Student: The target is a single-stranded DNA-binding protein from Megasphaera, possibly just one domain of it, and the binder is a nanobody, numbered sequentially along its chain.

Target: MNLCFISGNLGDDPRNSMTTNGQSVTRFSLASKKKYIDSNGETKEITNWHRIIAWNSLADDATLLSKGDYVEVKGAESTHSYEKDGEKKYITEIVAASITVPLGYFRNKQER

Starting nanobody: EVQLVESGGGLVQAGGSLRLSCVASGITLEDRQLAWYRQPPGNERDWVATIYGEREKAADSVKGRFTVSRDNAKNTLYLQMNSLEPEDTATYYCWDAKHRIWGQGTLVTVSS

This is the structural model for those sequences.
Amino acid sequence: MNLCFISGNLGDDPRNSMTTNGQSVTRFSLASKKKYIDSNGETKEITNWHRIIAWNSLADDATLLSKGDYVEVKGAESTHSYEKDGEKKYITEIVAASITVPLGYFRNKQER
Amino acid sequence: EVQLVESGGGLVQAGGSLRLSCVASGITLEDRQLAWYRQPPGNERDWVATIYGEREKAADSVKGRFTVSRDNAKNTLYLQMNSLEPEDTATYYCWDAKHRIWGQGTLVTVSS
Repeated sequence: MNLCFISGNLGDDPRNSMTTNGQSVTRFSLASKKKYIDSNGETKEITNWHRIIAWNSLADDATLLSKGDYVEVKGAESTHSYEKDGEKKYITEIVAASITVPLGYFRNKQER
Repeated sequence: EVQLVESGGGLVQAGGSLRLSCVASGITLEDRQLAWYRQPPGNERDWVATIYGEREKAADSVKGRFTVSRDNAKNTLYLQMNSLEPEDTATYYCWDAKHRIWGQGTLVTVSS
């Protein structure tokens, strides 16, 4: 089982392209925040950044998102390697199966 | 027998302007997600701009220079390209997200 639920705000506008096989791909960053209480009793906040990748029709829909938009992403984690300057590097992305805008957030952002 | 036909490409000097057209047949462009992509030689097709309903989005690389629009009466999608740079040289394609179809493309060459 490889399942991730991540919610948060886009850190940048999405980037989209079509691969040579004709598949649409869209990437964006998503910031999630978590609060905790440290050993001194003080509230602290951690921001975690997630790399989201979407394919095909979901990728096409994701081009309509903007920096700062709030979304919920359901997907699976995928880690792959590449080389940079002779060193092996790893990158982890979340392959989105769905991207959802919660109804309550939608009302607060847009009206009518 | 859905078809998209791009036109309006050509040779233009850096700093110049050009307007591309994409005429659709077999489908109605009104209220659809439509996009322009461009393909530099030997590369993937990069997203340029999308229009869906009243919403328009453009890639960061062309923001402020390129504008996508639609004329429903003529069933035609447009891309107005201003302040052209040599890096904008590519074959430009229109794309209908619902049917996932391309036109044949129109070549834009920007000389320095």

What is the site like?

Tutor: It includes a target strand carrying Asn16 and Met18, and a helix carrying Asp60, Thr63 and Leu64. The nanobody's framework residues Arg45 and Trp47 pair with the strand through backbone hydrogen bonds, while its CDR loops reach the helix. All structures and outcomes here are model predictions, plausible but not checked by measurement.

Student: Each mutant is compared with the incumbent, the best design so far. What does W95F/R100N do?

Tutor: It is predicted to diminish binding. In the binder's CDR3, Trp95 rests on target Met18, while Arg100 touches target Asn56 and forms a salt bridge with target Asp60. Both replacements are smaller, and asparagine is uncharged. The mutant has no reliable pose, so its contacts are unknown.

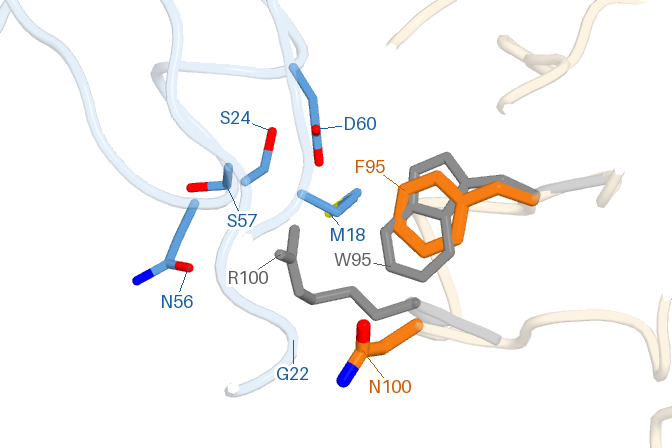
W95F/R100N is overlaid on the earlier pose near target Met18, Asn56 and Asp60, with old side chains gray, new ones orange and target residues blue. Throughout, dashed lines are the polar contacts of just the one model drawn; the text goes by what most predictions agree on, which may be fewer bonds.

Student: And Y52K/K57E/R100Y?

Tutor: The modelled interaction gets weaker, with no dependable placement. In CDR2, Tyr52 lies against target Leu64, and Lys57 pairs with target Asp13. Glutamate could turn that attraction into repulsion, though the Arg100 salt bridge goes too.

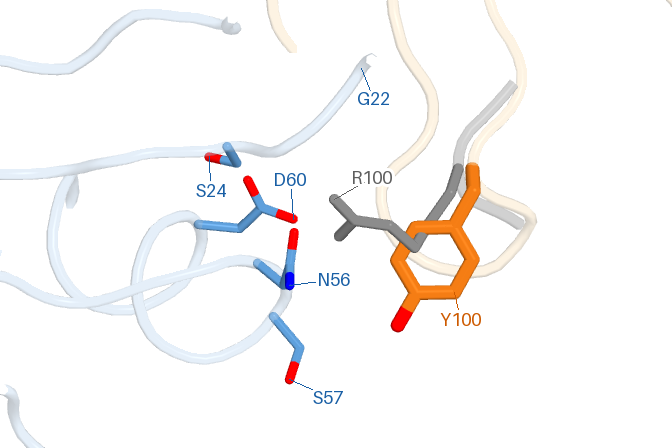
R100Y is overlaid on the earlier pose near target Asn56 and Asp60.

Student: What about K57T/R100I?

Tutor: That is expected to hurt, and the pose is uncertain. Both swaps remove positive charges that pair with target aspartates, which may explain it.

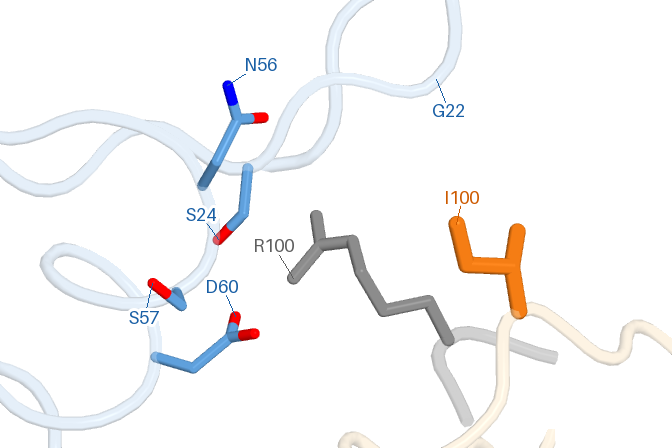
R100I is overlaid on the earlier pose beside target Asn56 and Asp60.

Student: T50Y/Y52I/R100T?

Tutor: Predicted binding is reduced, without a trustworthy pose. Binder Thr50 only grazes target Thr63 and Leu64, but tyrosine might overfill that space. The Tyr52 ring and Arg100 charge are also lost.

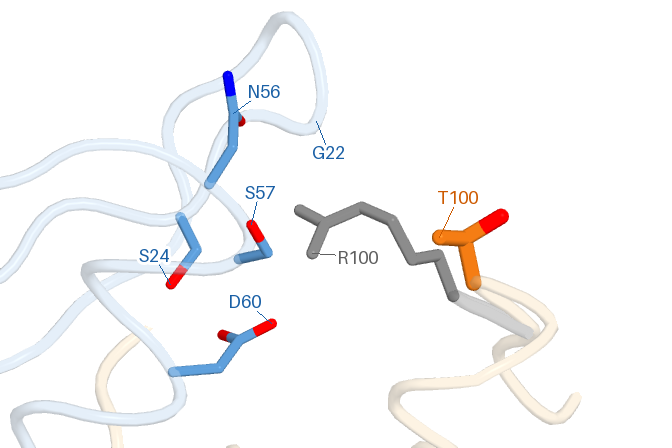
R100T is overlaid on the earlier pose near target Ser24, Asn56 and Asp60.

Student: How does T50Q/R100S fare?

Tutor: It is computed to be unfavorable and cannot be placed reliably. Glutamine lengthens binder position 50, while serine is probably too short to replace Arg100's contacts.

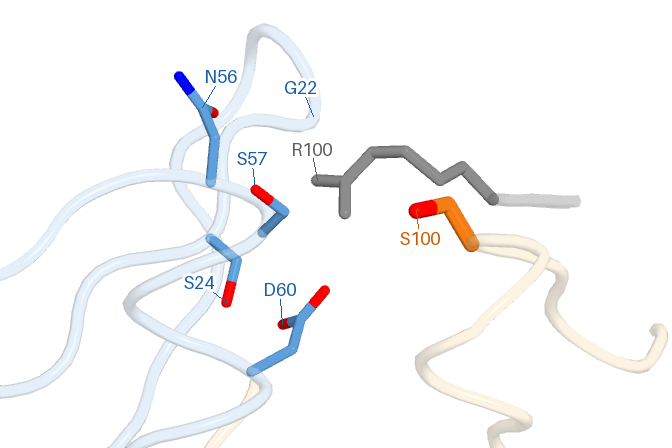
R100S is shown near target Asn56 and Asp60.

Student: What happens with Q33L/R55T?

Tutor: The modelled interaction gets stronger, and this becomes the incumbent. In CDR1, Gln33 hydrogen-bonds to the backbone of target Asp60; Leu33 instead nestles against both Asp60 and Leu64, plausibly a better hydrophobic fit. Binder position 55 only brushes Leu64 either way. Binder Thr50 gains a hydrogen bond to target Thr63, while Lys57 loses its links to target Asp13 and the Leu65 backbone. Neither swap can claim the gain alone.

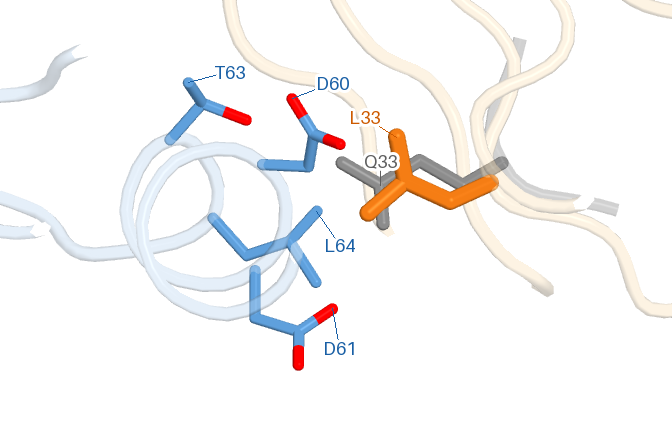
Q33L is shown against target Asp60 and Leu64.

Student: On that background, Y52N/K57F?

Tutor: Predicted binding is sharply reduced, and no clear pose emerges. Both original residues touch target Leu64. Asparagine offers less surface than Tyr52, and phenylalanine cannot make Lys57's hydrogen bond to target Ser66.

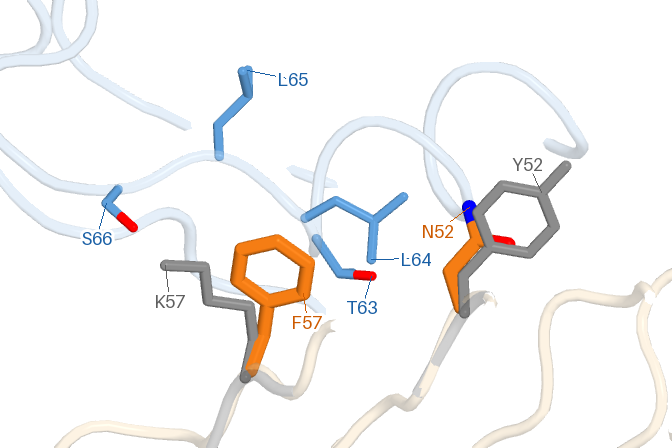
Y52N/K57F is overlaid on the earlier pose near target Leu64 and Ser66.

Student: K57Y/R100N?

Tutor: It is expected to hurt badly, leaving the placement unresolved. In this incumbent, Arg100 hydrogen-bonds to the backbone of target Gly22. Asparagine may not reach that far, and a ring may fit poorly at binder position 57.

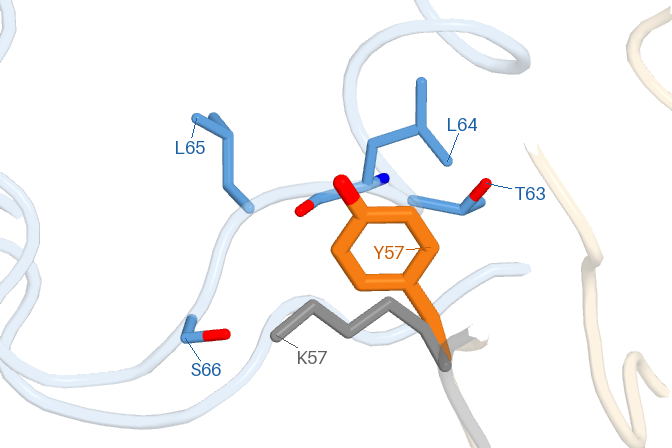
K57Y is overlaid on the earlier pose near target Leu64, Leu65 and Ser66.

Student: And T50S/R100H?

Tutor: This is computed to be strongly unfavorable, with no settled pose. Serine keeps the hydroxyl that Thr50 offers target Thr63 but drops a methyl. Histidine is shorter than arginine and mostly neutral. Either change could matter.

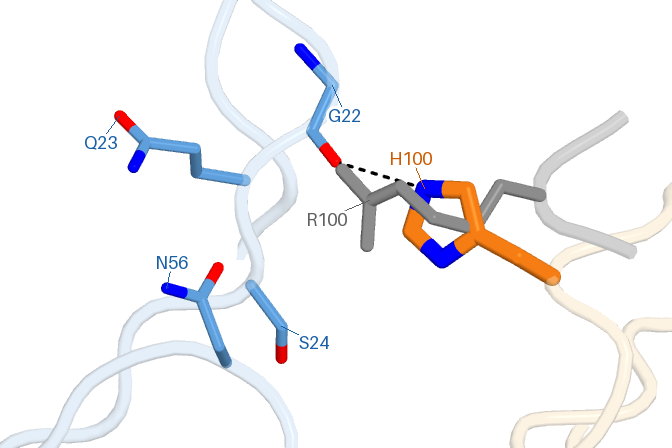
R100H is shown near target Gly22 and Asn56.

Student: What comes of K57N/W95Y?

Tutor: Predicted binding is improved, and both swaps carry forward. Asn57 gives up lysine's bond to target Ser66 but hydrogen-bonds to the backbone of Thr63 and Leu65, still touching Leu64. A short amide seems suited to the exposed backbone at this helix end. Tyr95 keeps tryptophan's contact with target Met18 and adds a hydrogen bond to target Asp60. Both may contribute.

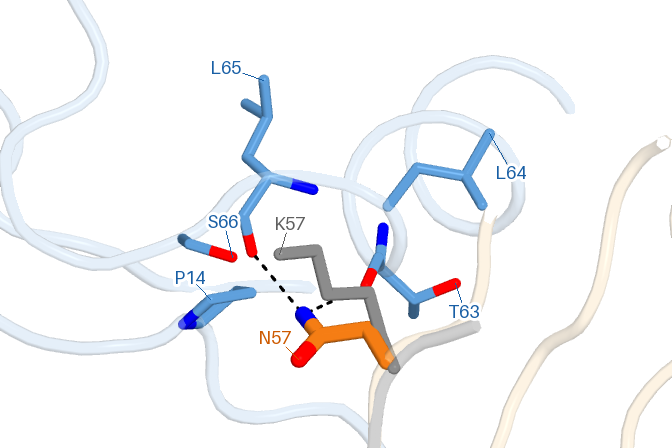
K57N is shown near target Thr63 and Leu65, with the old binder overlaid on the new pose.

Student: E54W/T55L/A97S?

Tutor: That is predicted to boost binding, making it the incumbent. Binder Glu54 touches only target Gln110, whereas Trp54 spreads across Phe106, Lys109 and Gln110 on another helix. Leu55 adds target Phe106 to threonine's contacts with Leu64 and Lys109. Together they probably bury more nonpolar surface. Ser97 keeps alanine's contact with target Asp60 and adds a hydrogen bond, and binder Arg100 gains one to target Asn56. The credit cannot be divided among the swaps.

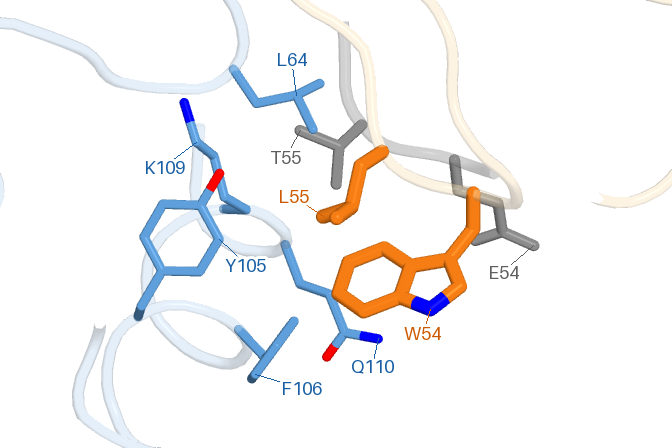
E54W/T55L is shown against target Leu64, Phe106, Lys109 and Gln110.

Student: How about L55I/N57H?

Tutor: The modelled interaction gets weaker. Ile55 keeps target Phe106 and Lys109 but loses Leu64, which binder Leu33 picks up. His57 preserves the backbone bonds and adds contact with target Asp13, Pro14 and Ser66. Isoleucine's branching may fit less well, but the contacts don't clearly explain the decline.

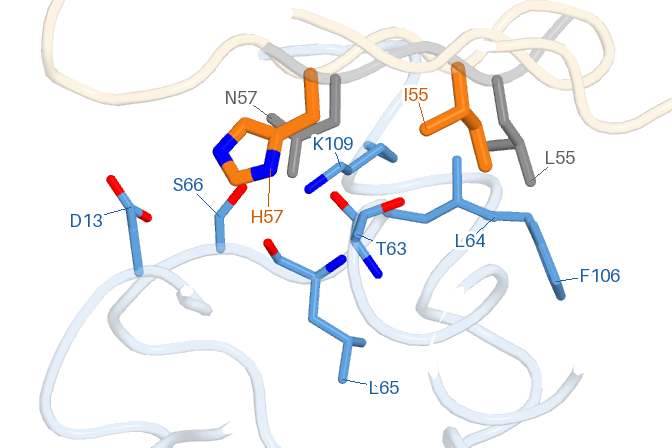
L55I/N57H is shown near target Asp13, Leu64, Ser66 and Phe106.

Student: T50N/N57D/R100W?

Tutor: It is predicted to diminish binding greatly, and the pose is unreliable. Aspartate lacks the amide hydrogens that Asn57 can donate to the target's backbone. Thr50's fit against target Thr63 and Leu64 and Arg100's hydrogen bonds are also at risk.

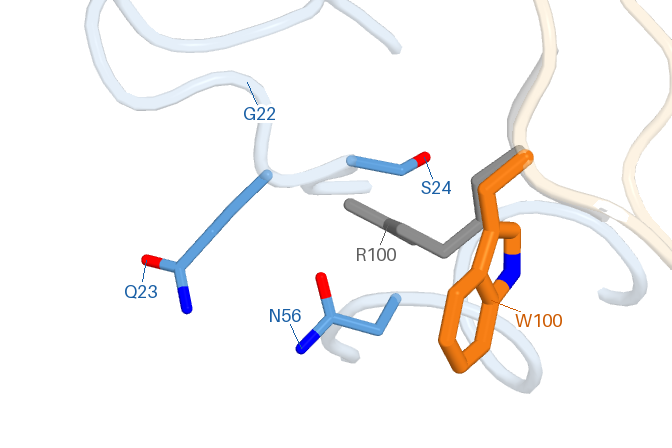
R100W is overlaid on the earlier pose near target Gly22 and Asn56.

Student: What of L33I/Y95S/R100N?

Tutor: Predicted binding is much reduced, with no convincing placement. Serine probably cannot span target Met18 and Asp60 as Tyr95 does. Isoleucine reshapes the residue lying on target Asp60 and Asp61, and Arg100 is shortened too.

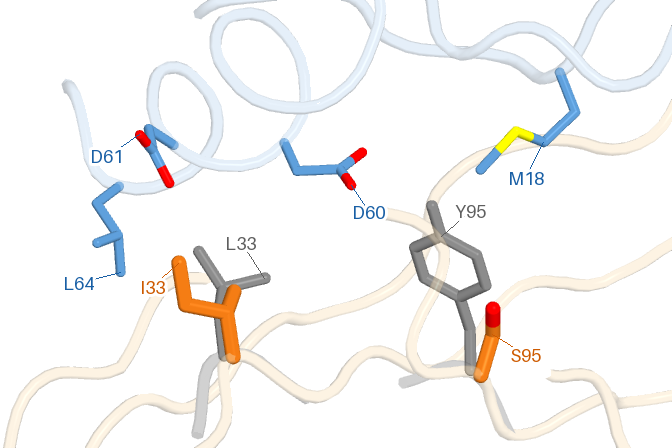
L33I/Y95S is overlaid on the earlier pose near target Met18, Asp60 and Asp61.

Student: Y52R/H99N?

Tutor: Predicted binding is essentially unchanged, so the incumbent stays. Arg52 trades tyrosine's contact with target Leu64 for a salt bridge with target Asp61, perhaps an even exchange. Binder position 99 makes no lasting contact with either side chain.

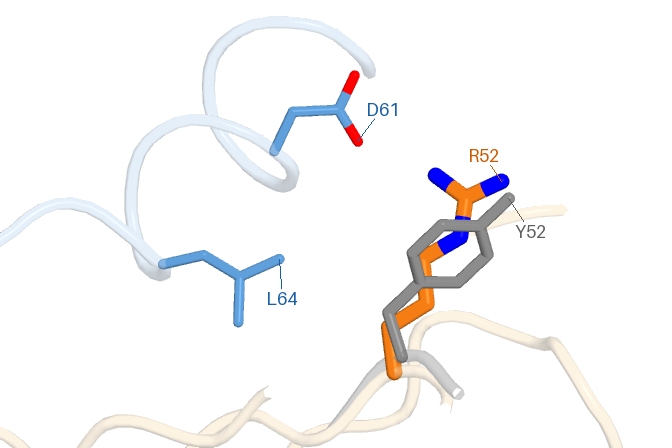
Y52R is shown near target Asp61 and Leu64.

Student: And T50H/R100H?

Tutor: The pair is expected to hurt considerably, and the model cannot settle on a pose. One histidine may crowd target Thr63 and Leu64, while the other may fall short of target Gly22 and Asn56.

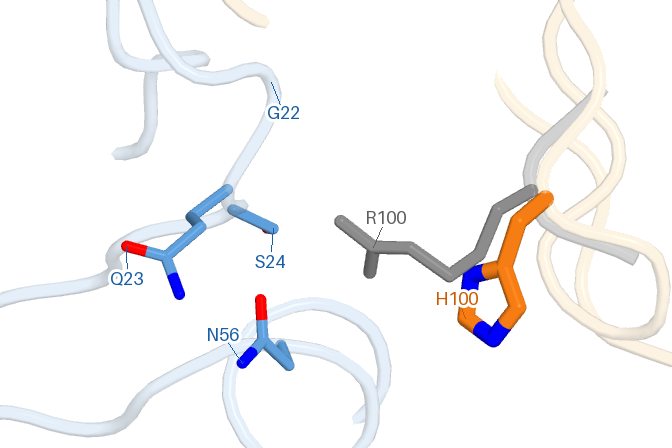
R100H is overlaid on the earlier pose beside target Gly22 and Asn56.

Student: What does L55G/Y95F do?

Tutor: The modelled interaction gets far weaker, and the nanobody sits differently. Gly55 loses leucine's contacts with target Leu64, Phe106 and Lys109. Phe95 touches target Met18 and Gly22 but, lacking a hydroxyl, no longer bonds to target Asp60. Either loss could drive the shift.

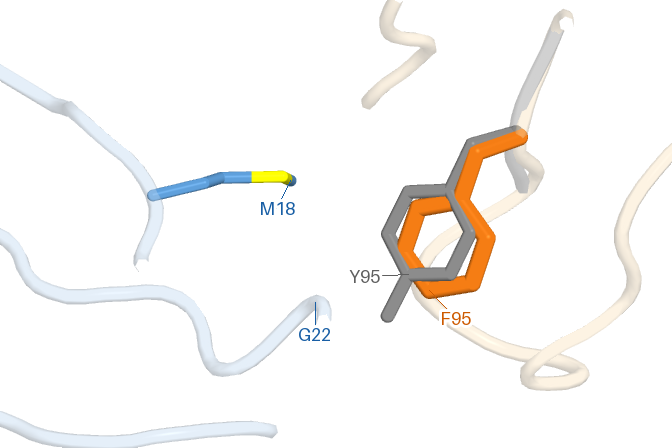
Y95F is shown near target Met18 and Gly22, with the old binder overlaid on the new pose.

Student: Y52F/N57F/Y95R?

Tutor: It is computed to be highly unfavorable, with no credible pose. Phe52 keeps a ring, but Phe57's side chain cannot hydrogen-bond to the target's backbone, and Arg95 removes the ring resting on target Met18.

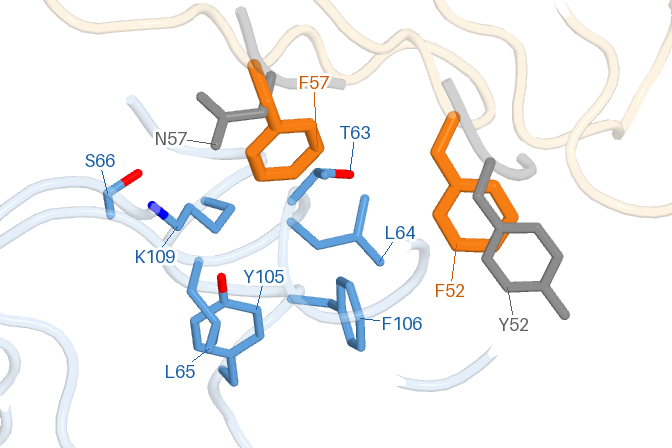
Y52F/N57F is shown near target Thr63, Leu64 and Leu65.

Student: Which design comes out best overall?

Tutor: The one carrying Q33L/E54W/R55L/K57N/W95Y/A97S. Its predicted binding is greatly improved over the start, and its modelled interface is confident.

Final nanobody: EVQLVESGGGLVQAGGSLRLSCVASGITLEDRLLAWYRQPPGNERDWVATIYGWLENAADSVKGRFTVSRDNAKNTLYLQMNSLEPEDTATYYCYDSKHRIWGQGTLVTVSS

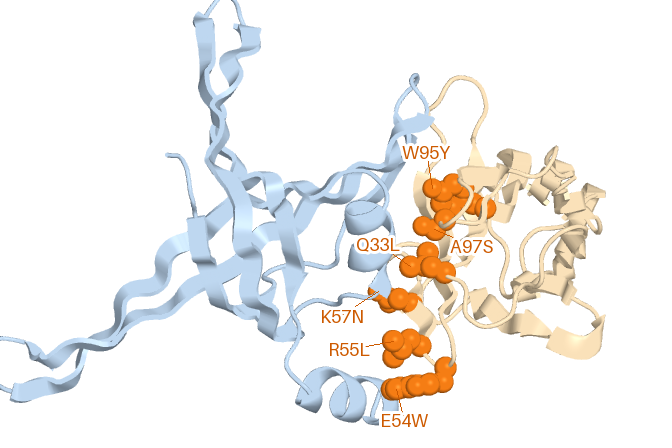
The whole final complex is shown with the target pale blue, the binder pale orange and side chains that differ from the start as orange spheres.

Student: So what does this target want from a binder?

Tutor: The predictions favor a framework lying along the target's Asn16 to Met18 strand, through binder Tyr37, Arg45, Trp47 and Trp102, though these are never varied. They favor hydrophobic side chains on the helices: Leu33 over target Asp60 and Asp61, and Trp54 and Leu55 around target Phe106, with Leu55 also reaching Leu64.

Elsewhere they favor well-placed hydrogen bond donors: Thr50 for target Thr63, Asn57 for the helix-end backbone, Tyr95 and Ser97 for target Asp60, and long Arg100 for target Gly22 and Asn56. Binder position 52 appears to accept tyrosine or arginine.

They argue against replacing Thr50 or Arg100, putting rings or acids at position 57, and stripping position 55 or 95 of its contacts. Every mutant lacking Arg100 loses a reliable pose. Since swaps always come in groups, though, each single-position preference remains an inference.